# Nanobody mutations at the surface of an EF-Tu-like domain

An arginine projects from a β-strand of the target, a translation elongation factor EFTu-like domain-containing protein from Gammaproteobacteria, and the starting nanobody gathers both loop and framework residues around it. Every structure and outcome described here is computed, and none comes from measurement.

Target sequence: MLPEHREKILGVAEVREVFRSSKFGAAAGCMVVEGTIYRNKPIRVLRDDQVIFTGQLQSLRRYKEDVNEVRTGMECGLAVRGYDVEAGDKIEVFEIQEFARTI

Starting nanobody: QVQLVESGGGLVQAGGSLRLSCAASGSISSHASMGWYRQAPGKQRELVAAINSRGKTLYADSVKGRFTISRDNAKNTVYLQMNSLKPGDTAVYYCNLLQRVDDYFESYWGQGTQVTVSS

Predicted starting complex, target first:
Amino acid sequence: MLPEHREKILGVAEVREVFRSSKFGAAAGCMVVEGTIYRNKPIRVLRDDQVIFTGQLQSLRRYKEDVNEVRTGMECGLAVRGYDVEAGDKIEVFEIQEFARTI
Amino acid sequence: QVQLVESGGGLVQAGGSLRLSCAASGSISSHASMGWYRQAPGKQRELVAAINSRGKTLYADSVKGRFTISRDNAKNTVYLQMNSLKPGDTAVYYCNLLQRVDDYFESYWGQGTQVTVSS
């Protein structure tokens, strides 16, 4: 049997504001609206419910501190490696889960 | 420091309208997003609408076409016009401001204003 891959959404952040930062380039001020945002998990960027980029975070911060996670209801600053986010983008953090294929 | 003062909540019959206001005072950045979240008893707080420093608006799917967010930058005030209200819109509505300060972001919440929609 060949493995089947599924993606589990771990968290969603909504981009509220964007500015250029000397340290991080284009940085996004976000509110976490679902689950948890993890610094070290893959992410998608969605615009109007369409996936427009897949990749990884460059940074994840609470106030002035780099952090590994931010939970729902909290604000965060983030940057996406290789993509300049815009207000209205959603950042979806996911993980890949493998399942044995059955008949 | 930023202070947020909400007004305009209340009791209204289904199909009616309300207009919420949120005035921000204090150290307001030129890179500030303002908006509303709502929370019904036993539910998670959810985004209703937001408008960023450049005028980009965001809406929850459940309110699109019924609610309109706008802002007056001279007054640091954001407005939510709520039309065609439904009992499911009953919640405490919280003003939120998320802004850039130096090289980080911070947010502030208002005290909340009750909106009750009777059938």

Numbering is sequential along each chain and follows no antibody scheme. The arginine, target R16, forms hydrogen bonds with binder S33, Y37 and N96 and lies against binder A50 and L98. Nearby, the target presents acidic E17 and E75, aromatic F19, and a loop bearing Y63 and K64. Each round introduces mutations into the working design, the best nanobody so far, and is judged against it.

## CDR1, CDR2 and the middle of CDR3

Round 1, H31I + Y104G, is predicted to weaken binding greatly. In the starting design, H31 of CDR1 rests on target F19, and Y104 of CDR3 lies against target Y63 and K64. The variant has no reliable bound model. Glycine removes a ring and loosens the backbone, but neither mutation can be singled out as the cause.

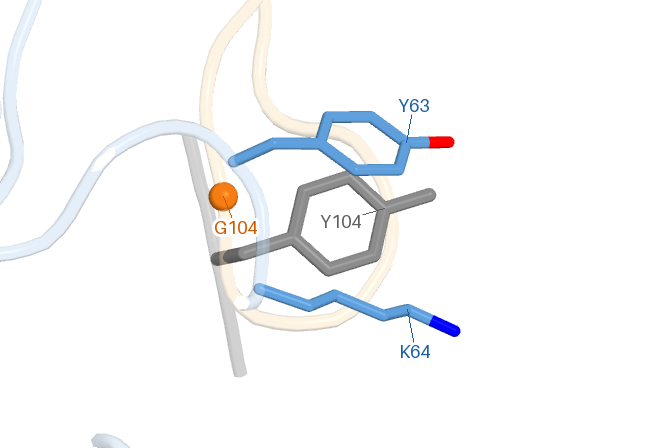
Y104G beside target Y63 and K64, with the old side chain in gray, the new residue in orange and target residues in blue. Here and below, any dashes link polar atoms that lie close in one sampled model; the text follows the consensus of the predictions, so the two can differ.

Round 2, H31I + T57E, is predicted to strengthen binding, and both mutations enter the working design. Binder I31 keeps the contact with target F19 and also reaches E17, suggesting that a branched aliphatic group fits here. Position 57 in CDR2 makes no lasting contact as either residue. Binder K56 and F105 lose their packing against target A87 and G77, respectively. The gain can be assigned only to the pair.

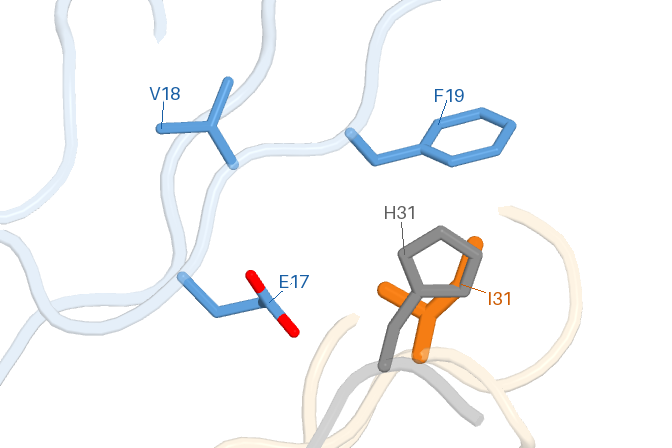
H31I with target E17, V18 and F19.

In round 3, G35L + F105S is predicted to be very harmful. Binder F105 in CDR3 covers target E17 and the small strand residues A27, A28 and G29, while G35 in CDR1 only grazes target R16. The variant cannot be placed with confidence. Serine probably leaves the small residues uncovered, and leucine may crowd the arginine.

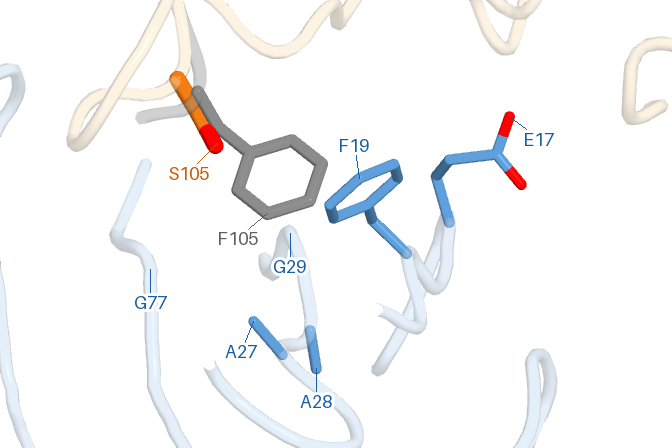
F105S, overlaid on the earlier pose, with target E17, A27, A28 and G29.

A large loss of binding is predicted for N52D + Y104F in round 4. N52 in CDR2 forms a hydrogen bond with target E17, and aspartate would set one negative charge beside another. Phenylalanine retains the ring that meets target Y63 and K64 but lacks its hydroxyl. Repulsion is a plausible cause, although no dependable complex emerges to confirm it.

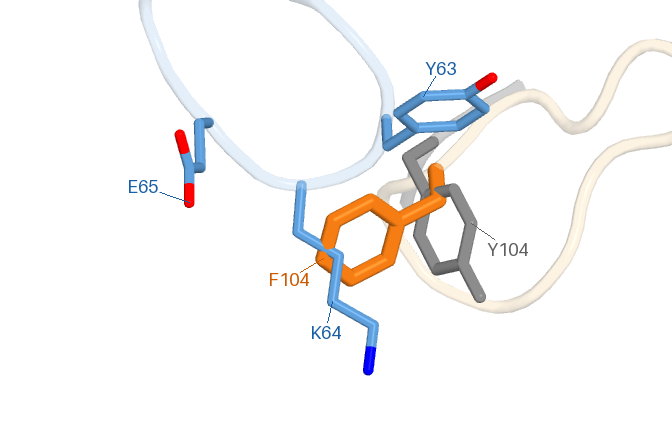
Y104F, overlaid on the earlier pose, near target Y63, K64 and E65.

## Around target R16, F19 and E75

Round 5 combines L98G + R100L and is predicted to weaken binding sharply. Both positions lie in CDR3, with L98 against target R16, G29 and C30, and R100 against target F19. The variant's binding mode is unresolved. Removing the side chain at position 98 could leave a hollow beside the target arginine.

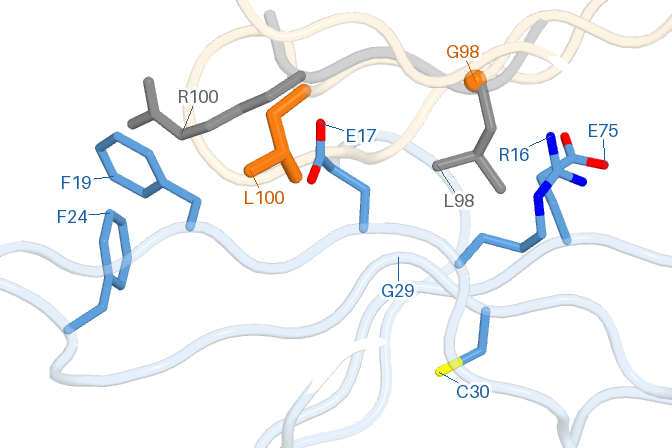
L98G + R100L, superimposed on the earlier pose, with target R16, F19, G29 and C30.

S33W + N52W, in round 6, is predicted to be severely harmful. S33 in CDR1 holds target R16 through packing and hydrogen bonds, and binder N52 bonds to the adjacent target E17. No convincing bound arrangement remains. Tryptophans are probably too bulky to replace small polar groups this close to the strand.

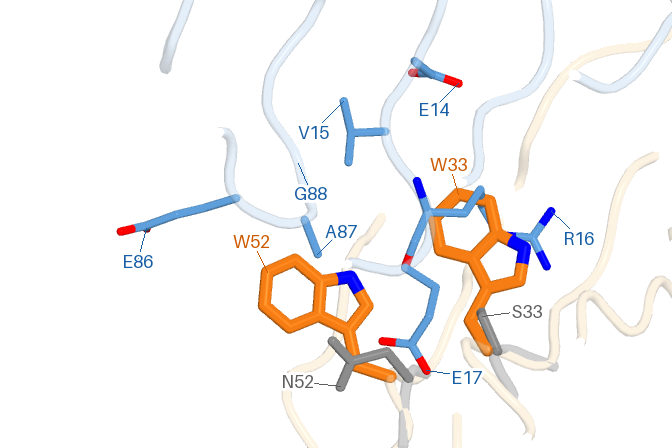
S33W + N52W, superimposed on the earlier pose, along target E14 to E17.

For round 7, Y104R + S107N, the prediction is much weaker binding. Binder Y104 leans on target Y63 and K64, and S107, also in CDR3, is hydrogen-bonded to target E75. Arginine might be repelled by the lysine, and asparagine might be too long to reproduce the serine's bond. Both ideas are tentative because the variant's placement is uncertain.

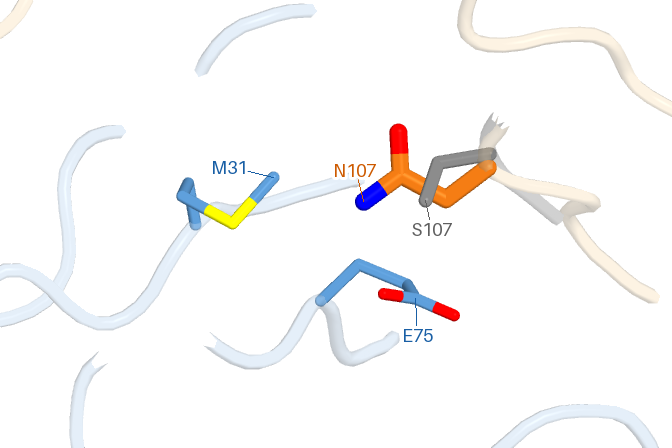
S107N, laid over the earlier pose, with target M31 and E75.

Round 8, R100Y alone, is predicted to strengthen binding greatly and is carried into the working design. Tyrosine lies against target F19, as arginine did, and binder L98 gains contact with target E75. The benefit belongs to this one mutation. A likely reading is that a neutral aromatic ring complements the phenylalanine better than a flexible, charged chain does.

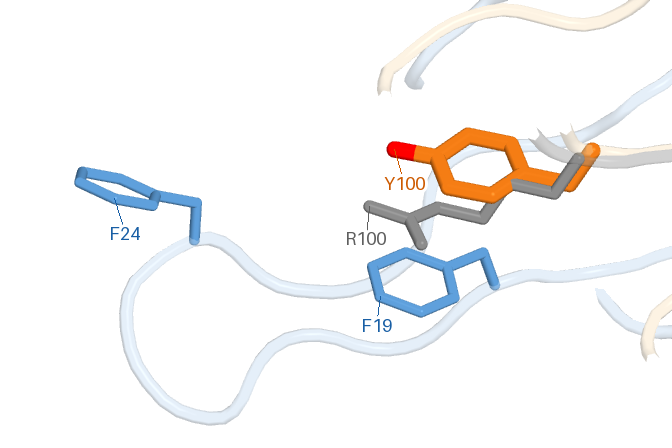
R100Y with target F19 and F24.

In round 9, I31F + L58I is predicted to be harmless but brings no gain, so the working design stays unchanged. Binder F31 touches target F19 but gives up E17, while position 58 in CDR2 meets target G88 with either side chain. These positions appear to accept some hydrophobic variation, unless opposing effects cancel.

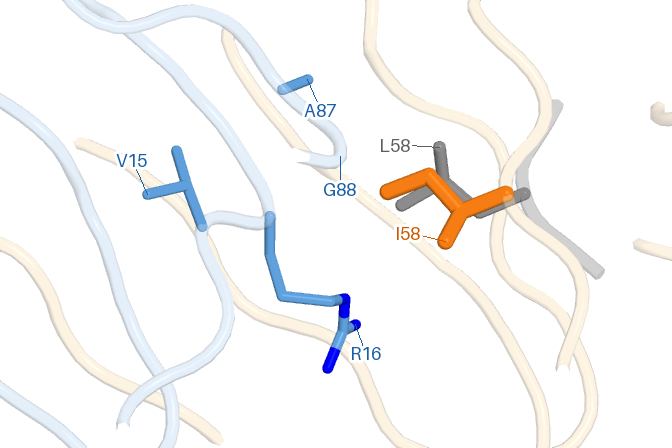
L58I with target V15, R16, A87 and G88.

L98Y, the sole mutation of round 10, is predicted to be highly harmful. Binder L98 fits among target R16, G29, C30 and E75, and with tyrosine there the complex is no longer modelled reliably. The space seems suited to a compact aliphatic group and too tight for a long, rigid ring.

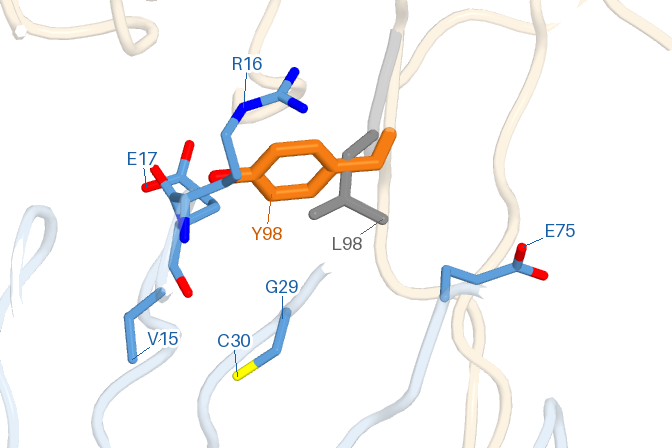
L98Y, laid over the earlier pose, among target R16, G29, C30 and E75.

Round 11, Y100F + S107N, is predicted to weaken binding. Binder F100 still rests on target F19, and binder N107 remains against target E75 but lacks the serine's hydrogen bond. That missing bond offers the simplest explanation, although loss of the tyrosine hydroxyl may also contribute.

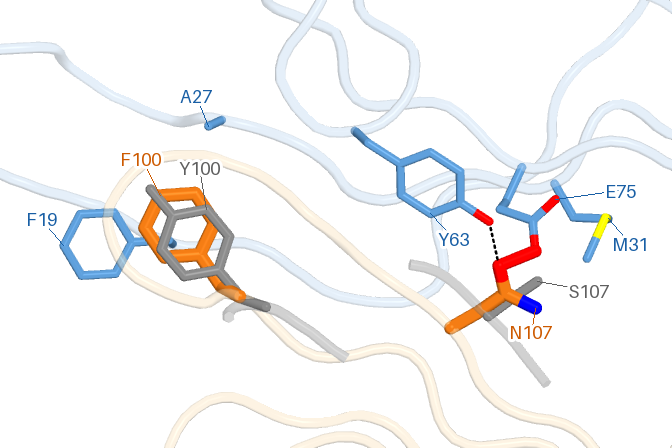
Y100F + S107N with target F19, Y63 and E75.

Binding is predicted to weaken markedly with L98A + Y100F in round 12. The variant has no trustworthy pose, so the former contacts of binder L98 around target R16 and binder Y100 on target F19 cannot be traced. Because F100 kept its contact in round 11, suspicion falls mainly on alanine, which is probably too short to fill the leucine's space.

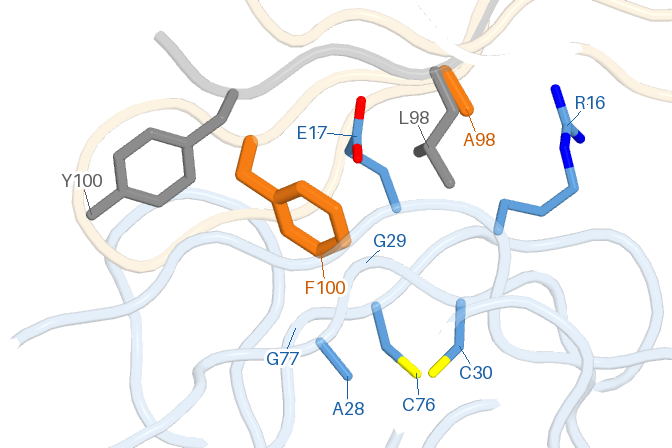
L98A + Y100F, overlaid on the earlier pose, with target R16, G29 and C30.

Round 13, A32G + Y100D, is predicted to be very harmful. Binder D100 still touches target F19, but a carboxylate is presumably a poor partner for that ring. In CDR1, the backbone hydrogen bond from A32 to target E17 gives way to glancing contact. Binder I31 leaves target E17 and F19, and the backbone bond of binder S33 shifts from target R16 to E17. Glycine may be letting the loop slip.

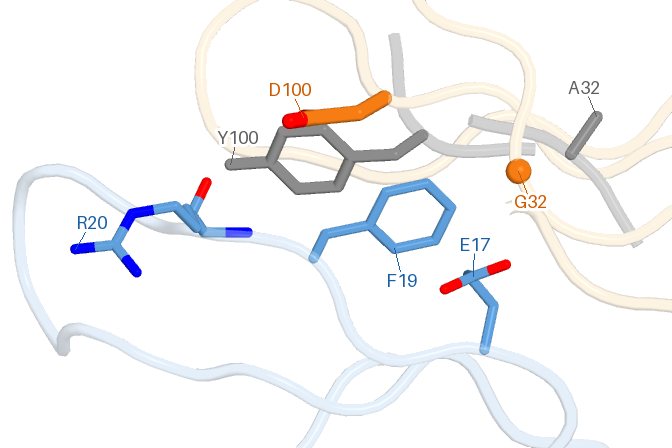
A32G + Y100D with target E17, F19 and R20.

## The base of CDR1 and the target's R61 to K64 segment

In round 14, S33D + M34Y is predicted to weaken binding substantially. Binder S33 is closely engaged with target R16, which its CDR1 neighbour M34 only brushes. Although aspartate could in principle pair with arginine, the variant finds no well-defined position. The site may need serine's size and geometry, or tyrosine may disturb the nanobody's own packing.

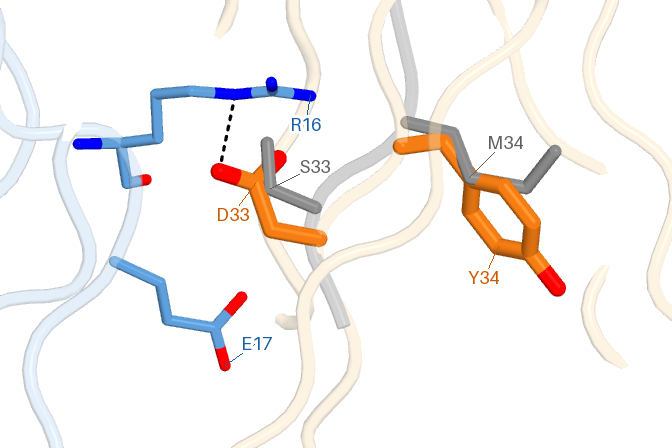
S33D + M34Y beside target R16 and E17.

The pair L58F + D103Y in round 15 is predicted to do considerable harm. Binder L58 sits against target G88, and D103 in CDR3 shares a backbone hydrogen bond with target R61. The new contacts cannot be assigned with confidence. A backbone bond need not depend on its side chain, so the old contacts leave the cause open.

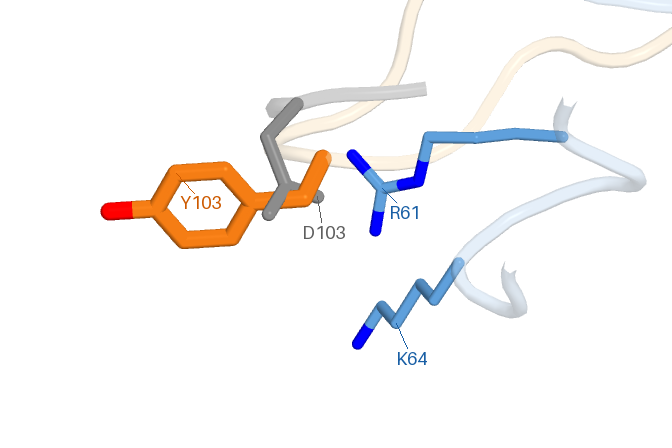
D103Y, superimposed on the earlier pose, with target R61 and K64.

Round 16, M34L + Y104G, is predicted to be helpful, and both mutations are kept. Binder L34, like methionine, only skims target R16. Glycine gives up most of the packing against target Y63 and K64, and binder E106 also leaves Y63. In exchange, backbone hydrogen bonds form from binder V101 to target Y63 and from binder N96 to target R16, and framework Y37 regains contact with target M31. Added flexibility may let CDR3 settle differently. Y104G also featured in the large predicted loss of round 1, so its effect appears to depend on the surrounding sequence.

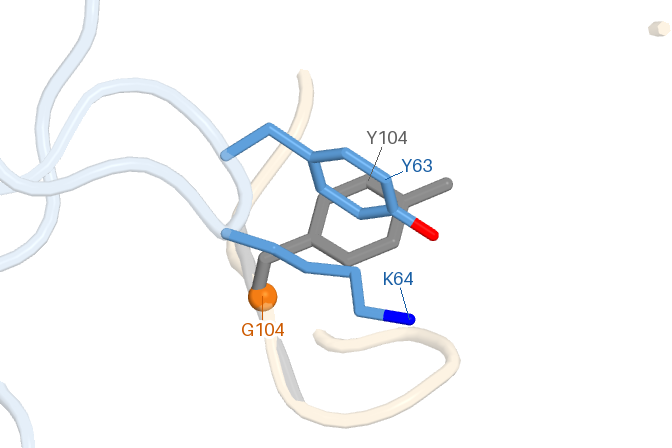
Y104G with target Y63 and K64.

## The interface as a whole

The best design carries H31I + M34L + T57E + R100Y + Y104G. Its interface is modelled with confidence, and its predicted binding is far stronger than that of the starting nanobody.

Final nanobody: QVQLVESGGGLVQAGGSLRLSCAASGSISSIASLGWYRQAPGKQRELVAAINSRGKELYADSVKGRFTISRDNAKNTVYLQMNSLKPGDTAVYYCNLLQYVDDGFESYWGQGTQVTVSS

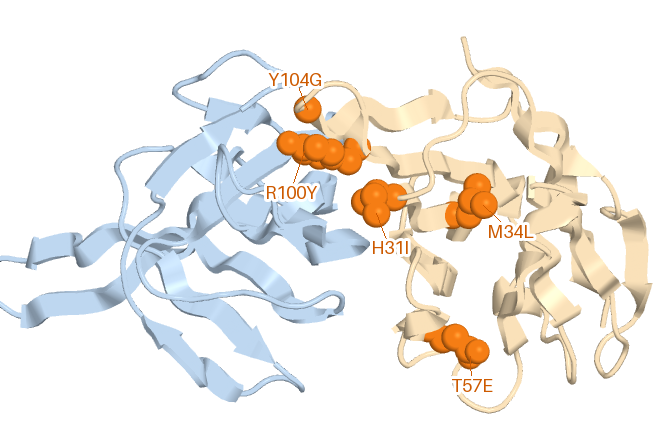
The final complex, with the target in pale blue, the binder in pale orange and side chains that differ from the start as orange spheres.

The predictions favor a binder that surrounds target R16 and E17 with neutral hydrogen-bonding groups, supplied here by S33, Y37, N52, S53, N96 and the backbone of A32. They favor leucine at binder position 98, and tyrosine at 100 with a hydrophobic residue at 31 to cover target F19. The favored interface also keeps the ring of binder F105 over target A27 to G29 and the short hydroxyl of binder S107 at target E75. Binder position 104 can do without a side chain in a suitable setting.

The clearest substitution to avoid is tyrosine at binder position 98. On evidence from paired mutations only, the predictions also disfavor shrinking binder L98 or F105, adding bulk at 33, 35 or 52, placing glycine at 32, and introducing aspartate at 33, 52 or 100.